# Tuning a minibinder against an endonuclease domain-containing protein

A tryptophan sits among small alanines on one helix of this target, an endonuclease domain-containing protein from Pseudomonadota. That helix, the loop and strand after it, and part of another helix formed the site for a 74-residue minibinder. All structures and outcomes here came from computational prediction, and real binding may differ.

Target sequence (possibly one domain of the protein): MNLRERAKTLRKHQTEAEQRLWYFLRAHRFMNLKFKRQEPIGSYIVDFVCHTHQLIIEADGGQHAENMAYDQTRDAWLAAQGFTMMRFWNNEILQQTDAVLEKIRLAVEGFALSSAAALSPAPLPKGEGEQQQV

Starting binder: QEVSYFEFNLSLAKIVRVARRAMLRGGLGGGANREIKRLYKRAVKKMSPKQRKEFKERIKLIMKIKEEQARARQ

Predicted starting complex, target first:
Amino acid sequence: MNLRERAKTLRKHQTEAEQRLWYFLRAHRFMNLKFKRQEPIGSYIVDFVCHTHQLIIEADGGQHAENMAYDQTRDAWLAAQGFTMMRFWNNEILQQTDAVLEKIRLAVEGFALSSAAALSPAPLPKGEGEQQQV
Amino acid sequence: QEVSYFEFNLSLAKIVRVARRAMLRGGLGGGANREIKRLYKRAVKKMSPKQRKEFKERIKLIMKIKEEQARARQ
């Protein structure tokens, strides 16, 4: 089974936590950002990705944590491509959904602020073309 | 004491973004190196010894992959 077929299968059988998070991320609902789910990147499939900010979000209920060496290699490879990894426990997503969304928002805004600090003391626009696309 | 997955990965991302941006500007200068060291020191203060080891190894692996990709470019 090739990577794209595996991704389609994973989309059909998402966990409850993944479904909960996707409800808020889909259709530009979150900060007007485009998220994709179960997306192939290189040889890996990620739970959710926003290419604009190179932000990957994953729900962790044990399906990825059981192989620590594989996860470390995968995460390092994705980070080397410029992606930022965020992981949340399934129970966090289900029981504290608003807090999870707030942490994602802070990460997106924090990246914009870090970029401004690296260039100068003066603030830069917070990724307006990337975050506010229609 | 230790940090959450969120704090661990966010700290890592901040360091990688500074390094990546500096490389786009022609390489790691003294300012970028100082900022990376500052971010690293701040991040590891809250980490357990096990997390500090993992954090250091993760940064090393990421930089190794980036170096290999740079050499492979045509």

At the start, the binder's helix 1 lay along the target's Thr84–Arg87 strand and reached its Ala107 and Phe111. The binder's helix 3 covered the target helix carrying Ala76, Trp77 and Ala80. Each trial mutated the binder and was compared with the parent sequence, meaning the best design up to that point.

## The alanine-rich helix and the Phe111 patch

The first trial, p.Ile62Val in helix 3, ranked about the same as the parent sequence and was not kept. Valine covered the same target residues as isoleucine: Ala76, Ala79 and Ala80. The binder shifted and helix 1 traded some contacts, but the extra methyl group seemed dispensable on this flat surface.

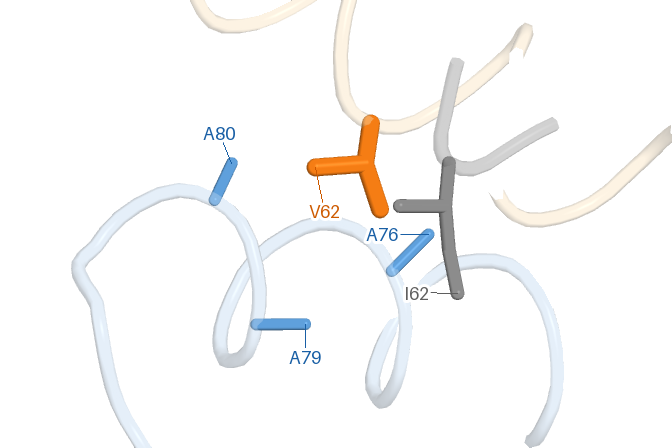
Binder mutation p.Ile62Val beside target Ala76, Ala79 and Ala80, with the old side chain gray, the new one orange and target residues blue. The close-ups each come from a single predicted structure, whose polar contacts are dashed; the text goes by what most predictions agree on, which may be fewer bonds.

Together, p.Leu10Phe in helix 1 and p.Leu61Phe in helix 3 ranked worse. Binder Leu10 had rested against target Ala107 and Phe111, and binder Leu61 against target Ala76. The variant had no reliable binding position. The rings may have been too bulky, though neither could be blamed individually.

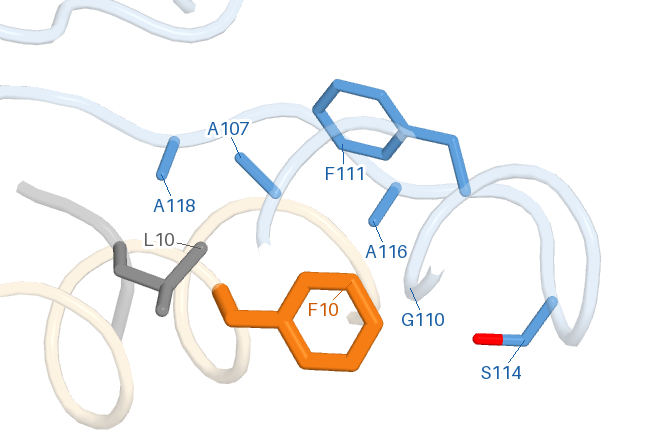
Binder mutation p.Leu10Phe with target residues including Ala107, Gly110 and Phe111.

With p.Gln69Glu, further along helix 3, the ranking was essentially unchanged. Glutamate, like glutamine, can accept a hydrogen bond, and it preserved the one to target Gln81. A shift also brought binder Arg20 against that residue, but with no net benefit, Gln69 stayed.

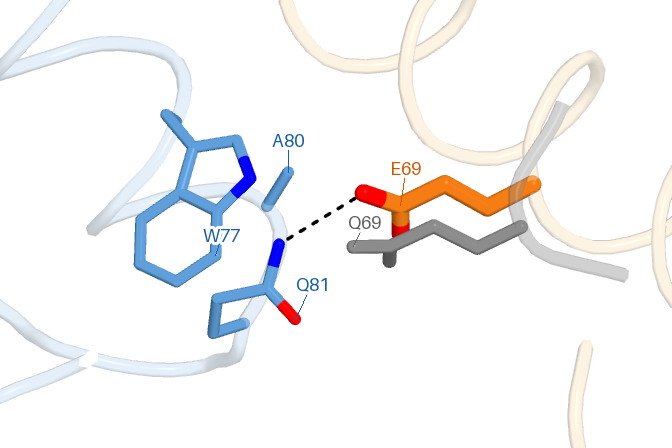
Binder mutation p.Gln69Glu near target Trp77, Ala80 and Gln81.

## The Gly82 loop and the adjoining strand

The helix 1 mutation p.Ala13Gln ranked far better and became the parent sequence. Alanine had touched target Thr84 and Phe111. Glutamine lay against target Gly82, Phe83 and Thr84 and hydrogen-bonded to the backbone of Ala79 and Phe83. Where a helix ends in a loop, backbone groups are often left available, and the amide probably supplied a suitable partner.

The binder also resettled. Its Phe6 left target Phe88 and Lys103 for Thr84, Ala107 and Phe111, while its Arg17 lost touch with target Phe111. Some of the gain may have come from this new seating.

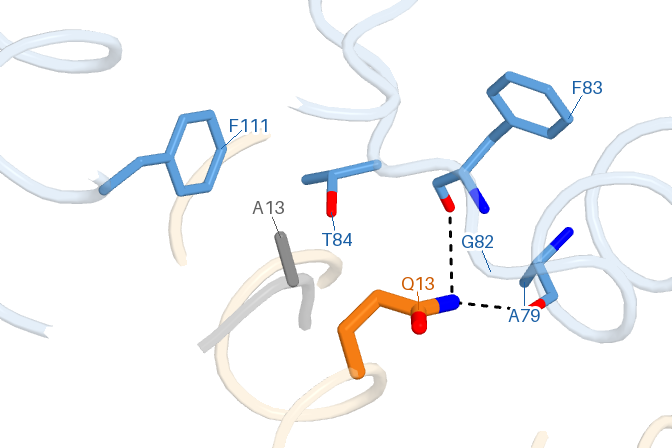
Binder mutation p.Ala13Gln with target Ala79, Gly82, Phe83, Thr84 and Phe111.

One helical turn away, p.Leu10Tyr was predicted to diminish binding greatly. Leucine had made a nonpolar contact with target Phe111, whereas the tyrosine variant could not be placed with confidence. This spot may have had too little room for an aromatic ring.

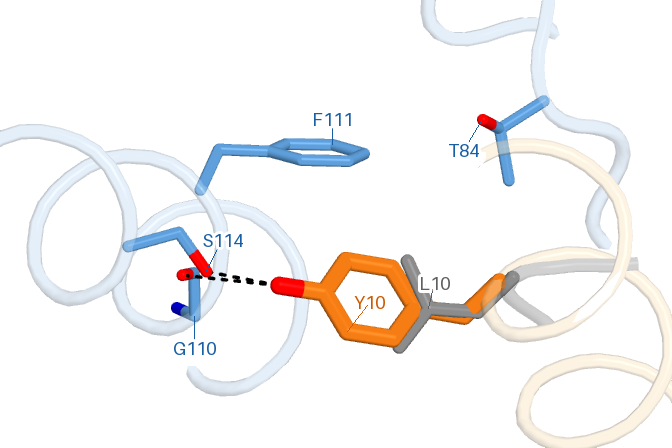
Binder mutation p.Leu10Tyr with target Thr84, Gly110, Phe111 and Ser114.

Next door, p.Asn9Met ranked far lower. Binder Asn9 had hydrogen-bonded to the backbone of target Met85, and the mutant gave no dependable arrangement. A short, polar side chain may suit this strand edge better than a long, greasy one.

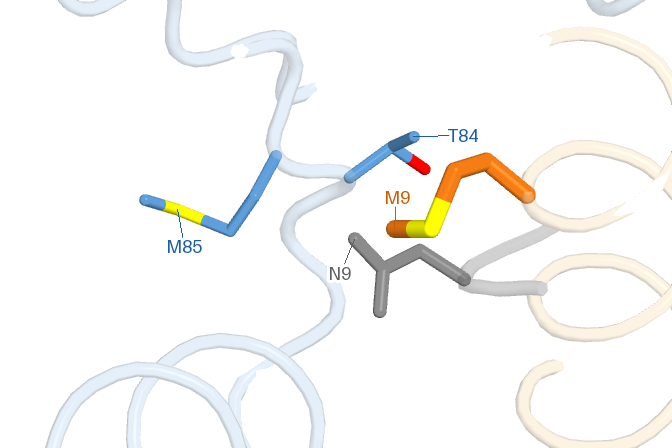
Binder mutation p.Asn9Met beside target Thr84 and Met85.

The pair p.Tyr5Phe and p.Ile65Leu ranked far worse. In helix 1, binder Tyr5 had hydrogen-bonded to target Asp75 and Arg87 while leaning on Met85 and Arg87. In helix 3, binder Ile65 had covered target Ala76, Trp77 and Ala80. The variant's placement was uncertain, and this trial could not separate the lost hydroxyl from the altered branching.

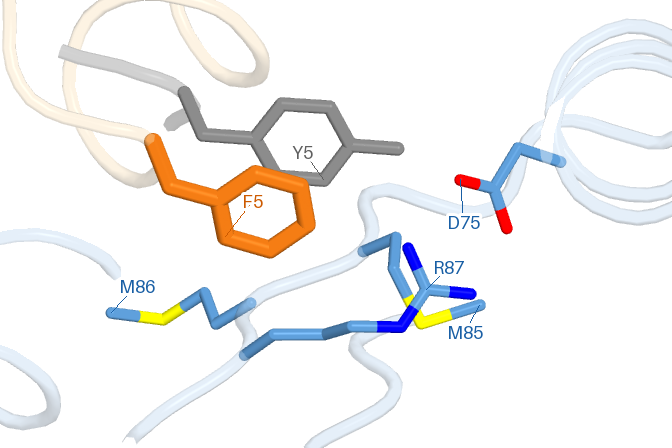
Binder mutation p.Tyr5Phe with target Asp75, Met85, Met86 and Arg87.

## Around Asp75, Ala80 and the loop

Reversing a charge in helix 3 with p.Arg58Glu was predicted to make the design bind much worse. Binder Arg58 had lain against target Ala76, and in the starting design it had formed a salt bridge with target Asp75. No trustworthy complex emerged with glutamate, possibly because that nearby aspartate repelled it.

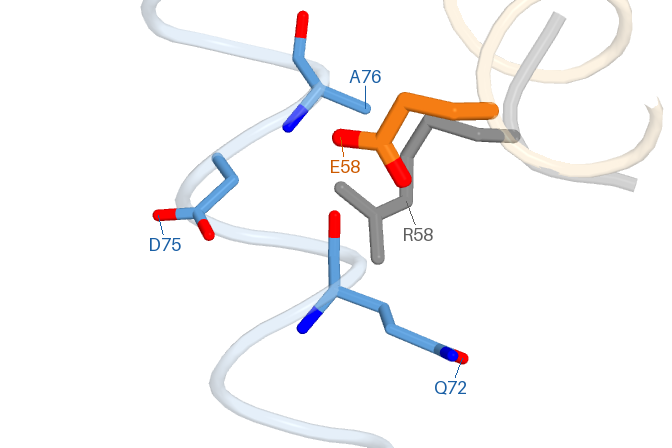
Binder mutation p.Arg58Glu near target Gln72, Asp75 and Ala76.

In helix 1, p.Arg17Leu also ranked far lower. The arginine had only grazed target Thr84, yet the leucine variant had no well-defined position on the target. So slight a contact did not explain a loss this large.

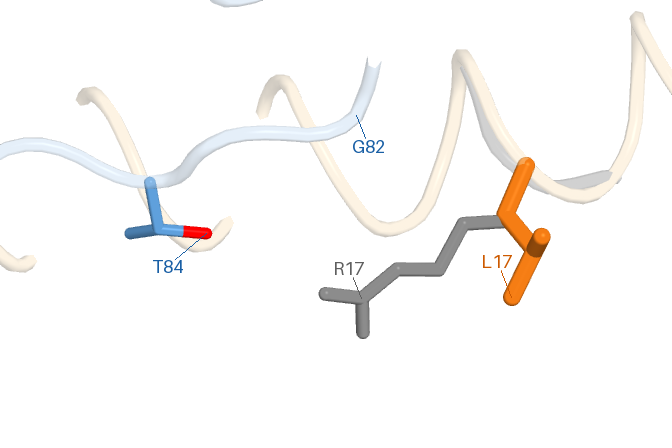
Binder mutation p.Arg17Leu, overlaid on the earlier design's pose, with target Gly82 and Thr84.

Combining p.Asn9Lys in helix 1 with p.Ile62Leu in helix 3 ranked far worse. One mutation put a long, charged chain where asparagine had met the backbone of target Met85. The other reshaped the side chain over target Ala76, Ala79 and Ala80. Either could have caused the unreliable placement that resulted.

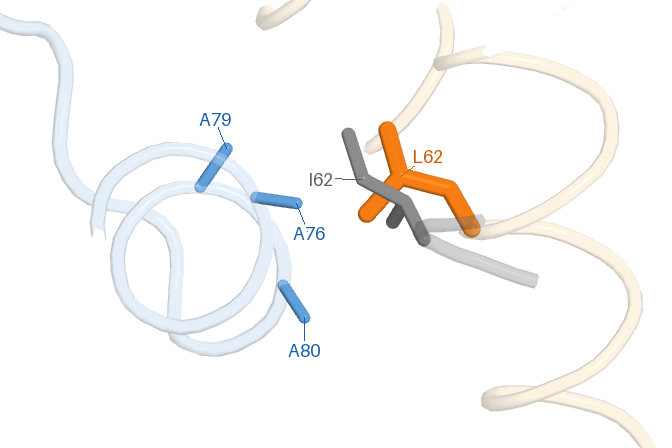
Binder mutation p.Ile62Leu, overlaid on the earlier design's pose, with target Ala76, Ala79 and Ala80.

At the helix 1 position facing the loop, p.Gln13Arg ranked worse. Arginine gave up glutamine's hydrogen bonds to the backbone of target Ala79 and Phe83. It bonded instead to target Thr84 and the His53 backbone, and touched Phe111. Binder Phe6 meanwhile lost target Thr84 and Phe111. Arginine's longer reach apparently carried it past the loop, and its new bonds did not compensate.

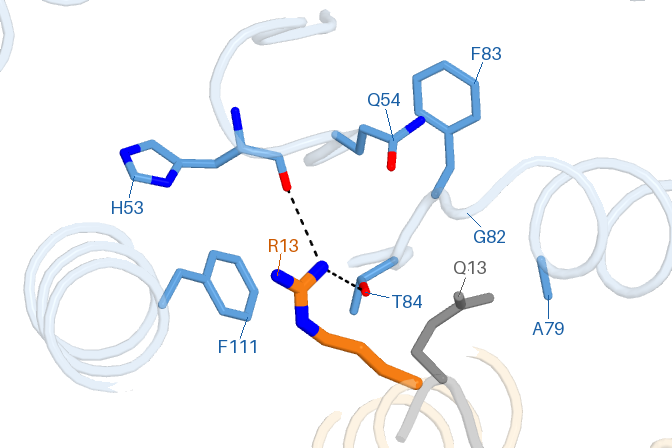
Binder mutation p.Gln13Arg with target residues including His53, Ala79, Phe83, Thr84 and Phe111.

A trial of p.Arg20Glu in helix 1 with p.Lys66Asn in helix 3 was predicted to diminish binding sharply. Binder Arg20 had brushed target Ala80, Gln81 and Gly82, and binder Lys66 had rested on Ala80. The variant found no convincing position. A negative charge may be unwelcome near the carbonyls at a helix's end, or asparagine may have covered the alanine poorly.

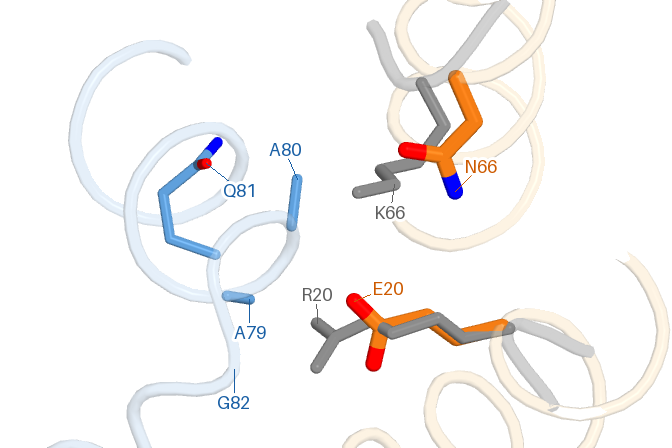
Binder mutations p.Arg20Glu and p.Lys66Asn, overlaid on the earlier design's pose, with target Ala79, Ala80, Gln81 and Gly82.

## The strand edge and the Trp77 face

Made together, p.Asn9Tyr in helix 1 and p.Gln69Leu in helix 3 ranked far lower. Asparagine had bonded to the target's Met85 backbone, while glutamine had only skimmed target Trp77 and Gln81. The new complex was too uncertain to interpret. Every larger residue tried at binder position 9 had accompanied a steep drop, although only methionine was tested alone.

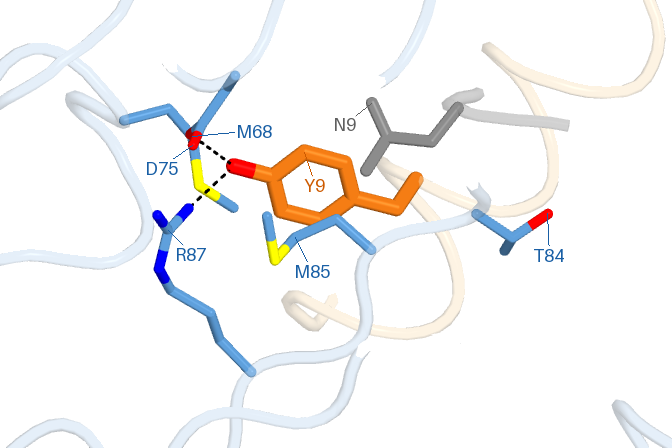
Binder mutation p.Asn9Tyr with target residues including Asp75, Thr84, Met85 and Arg87.

The helix 3 mutation p.Leu61Trp was predicted to bind far worse. Leucine had sat on target Ala76, and the tryptophan variant could not be positioned reliably. An alanine on a helix surface offers little recess for a large ring, so crowding was a plausible cause, consistent with the earlier pair containing Phe61.

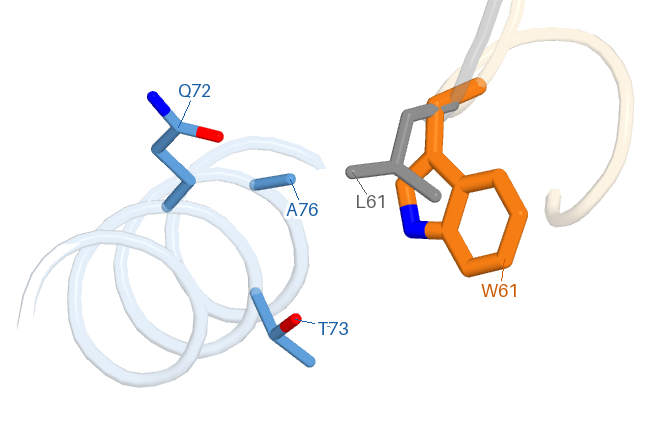
Binder mutation p.Leu61Trp, overlaid on the earlier design's pose, with target Gln72, Thr73 and Ala76.

On its own, p.Ile65Leu ranked far worse. Isoleucine had spanned target Ala76, Trp77 and Ala80 from helix 3, but its isomer gave no credible binding arrangement. The two are equally large and similarly hydrophobic, so the fit probably depended on isoleucine branching closer to the backbone.

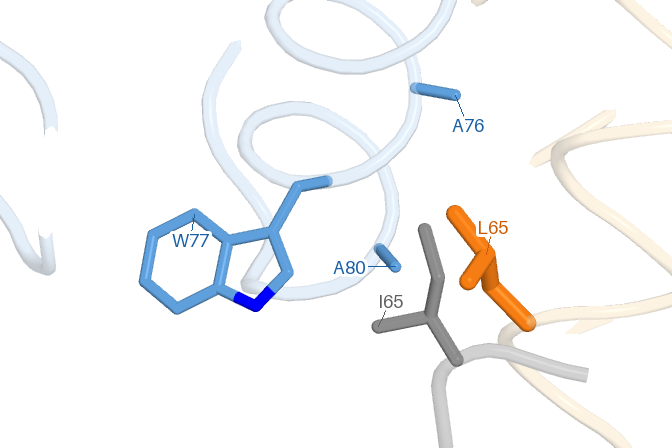
Binder mutation p.Ile65Leu with target Ala76, Trp77 and Ala80.

Tested singly, p.Tyr5Phe was predicted to boost binding, and it was carried into the parent sequence. The helix 1 ring lost its hydrogen bonds to target Asp75 and Arg87, but stayed against Met85 and Arg87 and added Met86. Nonpolar contact along the strand may have been worth more than bonds that water could also supply. The result pointed to Leu65 as the problem in the earlier pair.

Binder Asn9 also lost its bond to the target's Met85 backbone here. That bond was evidently dispensable, so size or polarity may better explain the sensitivity of position 9.

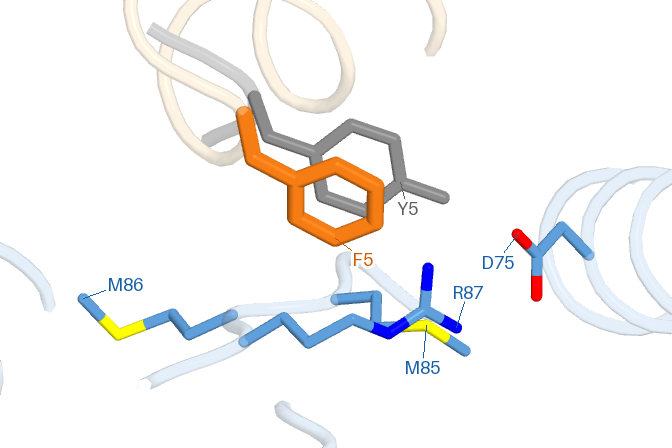
Binder mutation p.Tyr5Phe against target Asp75, Met85, Met86 and Arg87.

## The loop backbone and its nonpolar neighbors

With p.Gln13Leu in helix 1, the design ranked far lower. Leucine could not replace glutamine's hydrogen bonds to the backbone of target Ala79 and Phe83, and no dependable complex was predicted. Taken with alanine and arginine, this suggested that the loop needed a polar group at just the right reach.

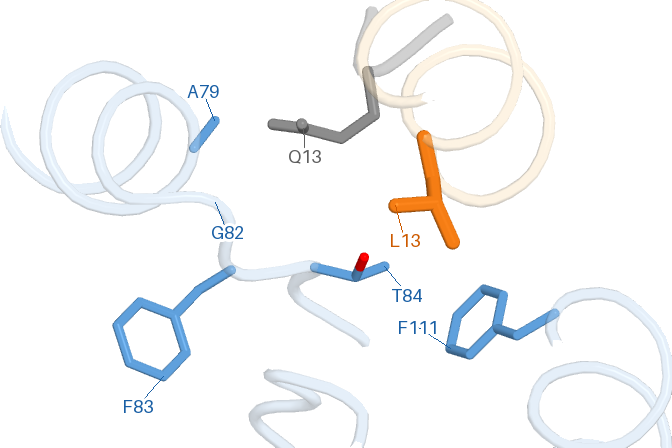
Binder mutation p.Gln13Leu with target Ala79, Gly82, Phe83, Thr84 and Phe111.

Nearby, p.Leu10Met ranked worse. Leucine had been in only light contact with target Thr84 and Phe111. Methionine pressed more fully against both, and binder Asn9 regained its bond to the target's Met85 backbone. These added contacts did not account for the decline, though ordering a more flexible side chain may have carried a cost.

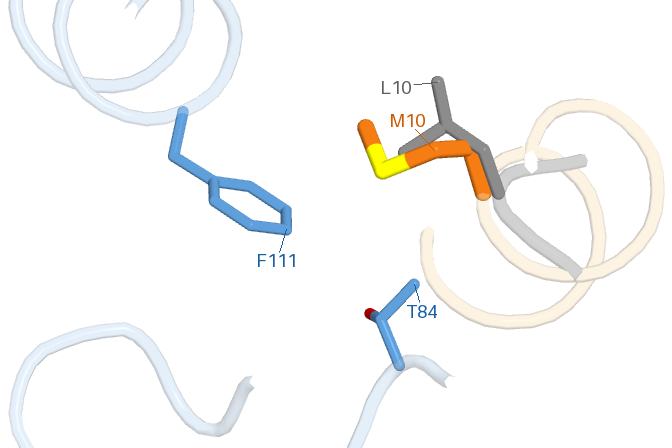
Binder mutation p.Leu10Met beside target Thr84 and Phe111.

In helix 3, p.Ile62Val with p.Lys66Leu ranked better, and both were kept. Valine retained target Ala76 and Ala80 but released Ala79, which binder Leu12 now touched. Leucine stayed on target Ala80 without the backbone hydrogen bond that lysine had been making, and binder Arg20 gained a bond to that backbone. A nonpolar cover plausibly suited the alanine. However, valine had been neutral only in an earlier parent sequence and leucine was never tested alone, so the credit belonged to the pair.

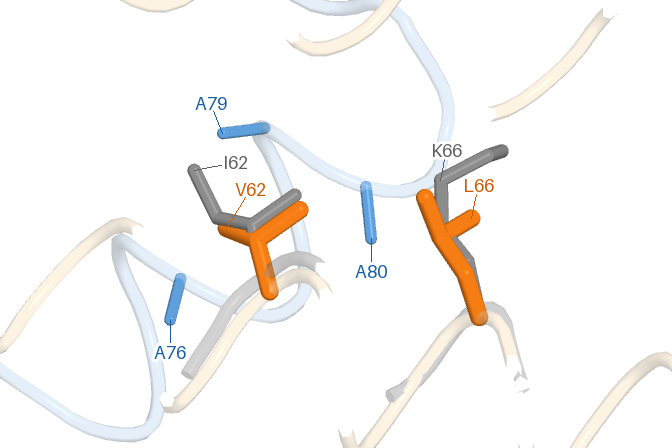
Binder mutations p.Ile62Val and p.Lys66Leu over target Ala76, Ala79 and Ala80.

## The whole interface

The best design carried p.Tyr5Phe, p.Ala13Gln, p.Ile62Val and p.Lys66Leu. It ranked far better than the start, and its interface was predicted with confidence.

Final binder: QEVSFFEFNLSLQKIVRVARRAMLRGGLGGGANREIKRLYKRAVKKMSPKQRKEFKERIKLVMKILEEQARARQ

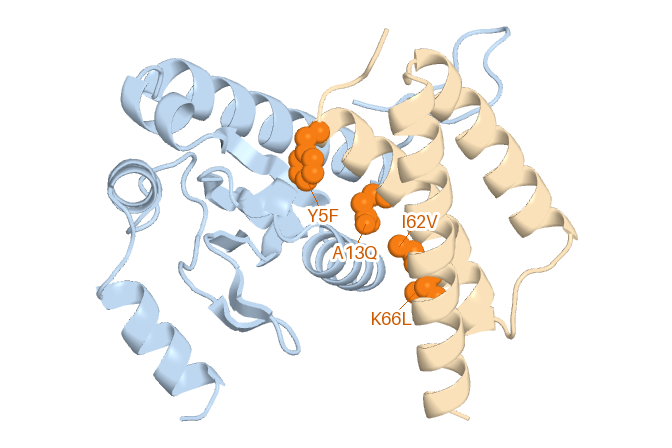
The final complex, with the target pale blue, the binder pale orange and side chains that differ from the start as orange spheres.

On helix 1, the predictions favor glutamine at binder position 13, bonding to the backbone of target Ala79 and Phe83. Around it they favor Phe5 along the target's Met85–Arg87 strand, a small polar Asn9, and Leu10 beside target Phe111. Binder Phe6, never mutated, bridged target Thr84, Met86, Ala107 and Phe111.

On helix 3, they favor modest aliphatic side chains over the target's alanines: Leu61, Val62, Leu66 and specifically isoleucine at 65, which also meets target Trp77. At the margins, the favored binder keeps Arg17, Arg20 near the target's helix end and Arg58 near target Asp75, while glutamine and glutamate appear interchangeable at 69.

The predictions argue against aromatic rings at binder positions 10 and 61, methionine at 9 or 10, leucine at 13, 17 or 65, arginine at 13, and a negative charge at 58.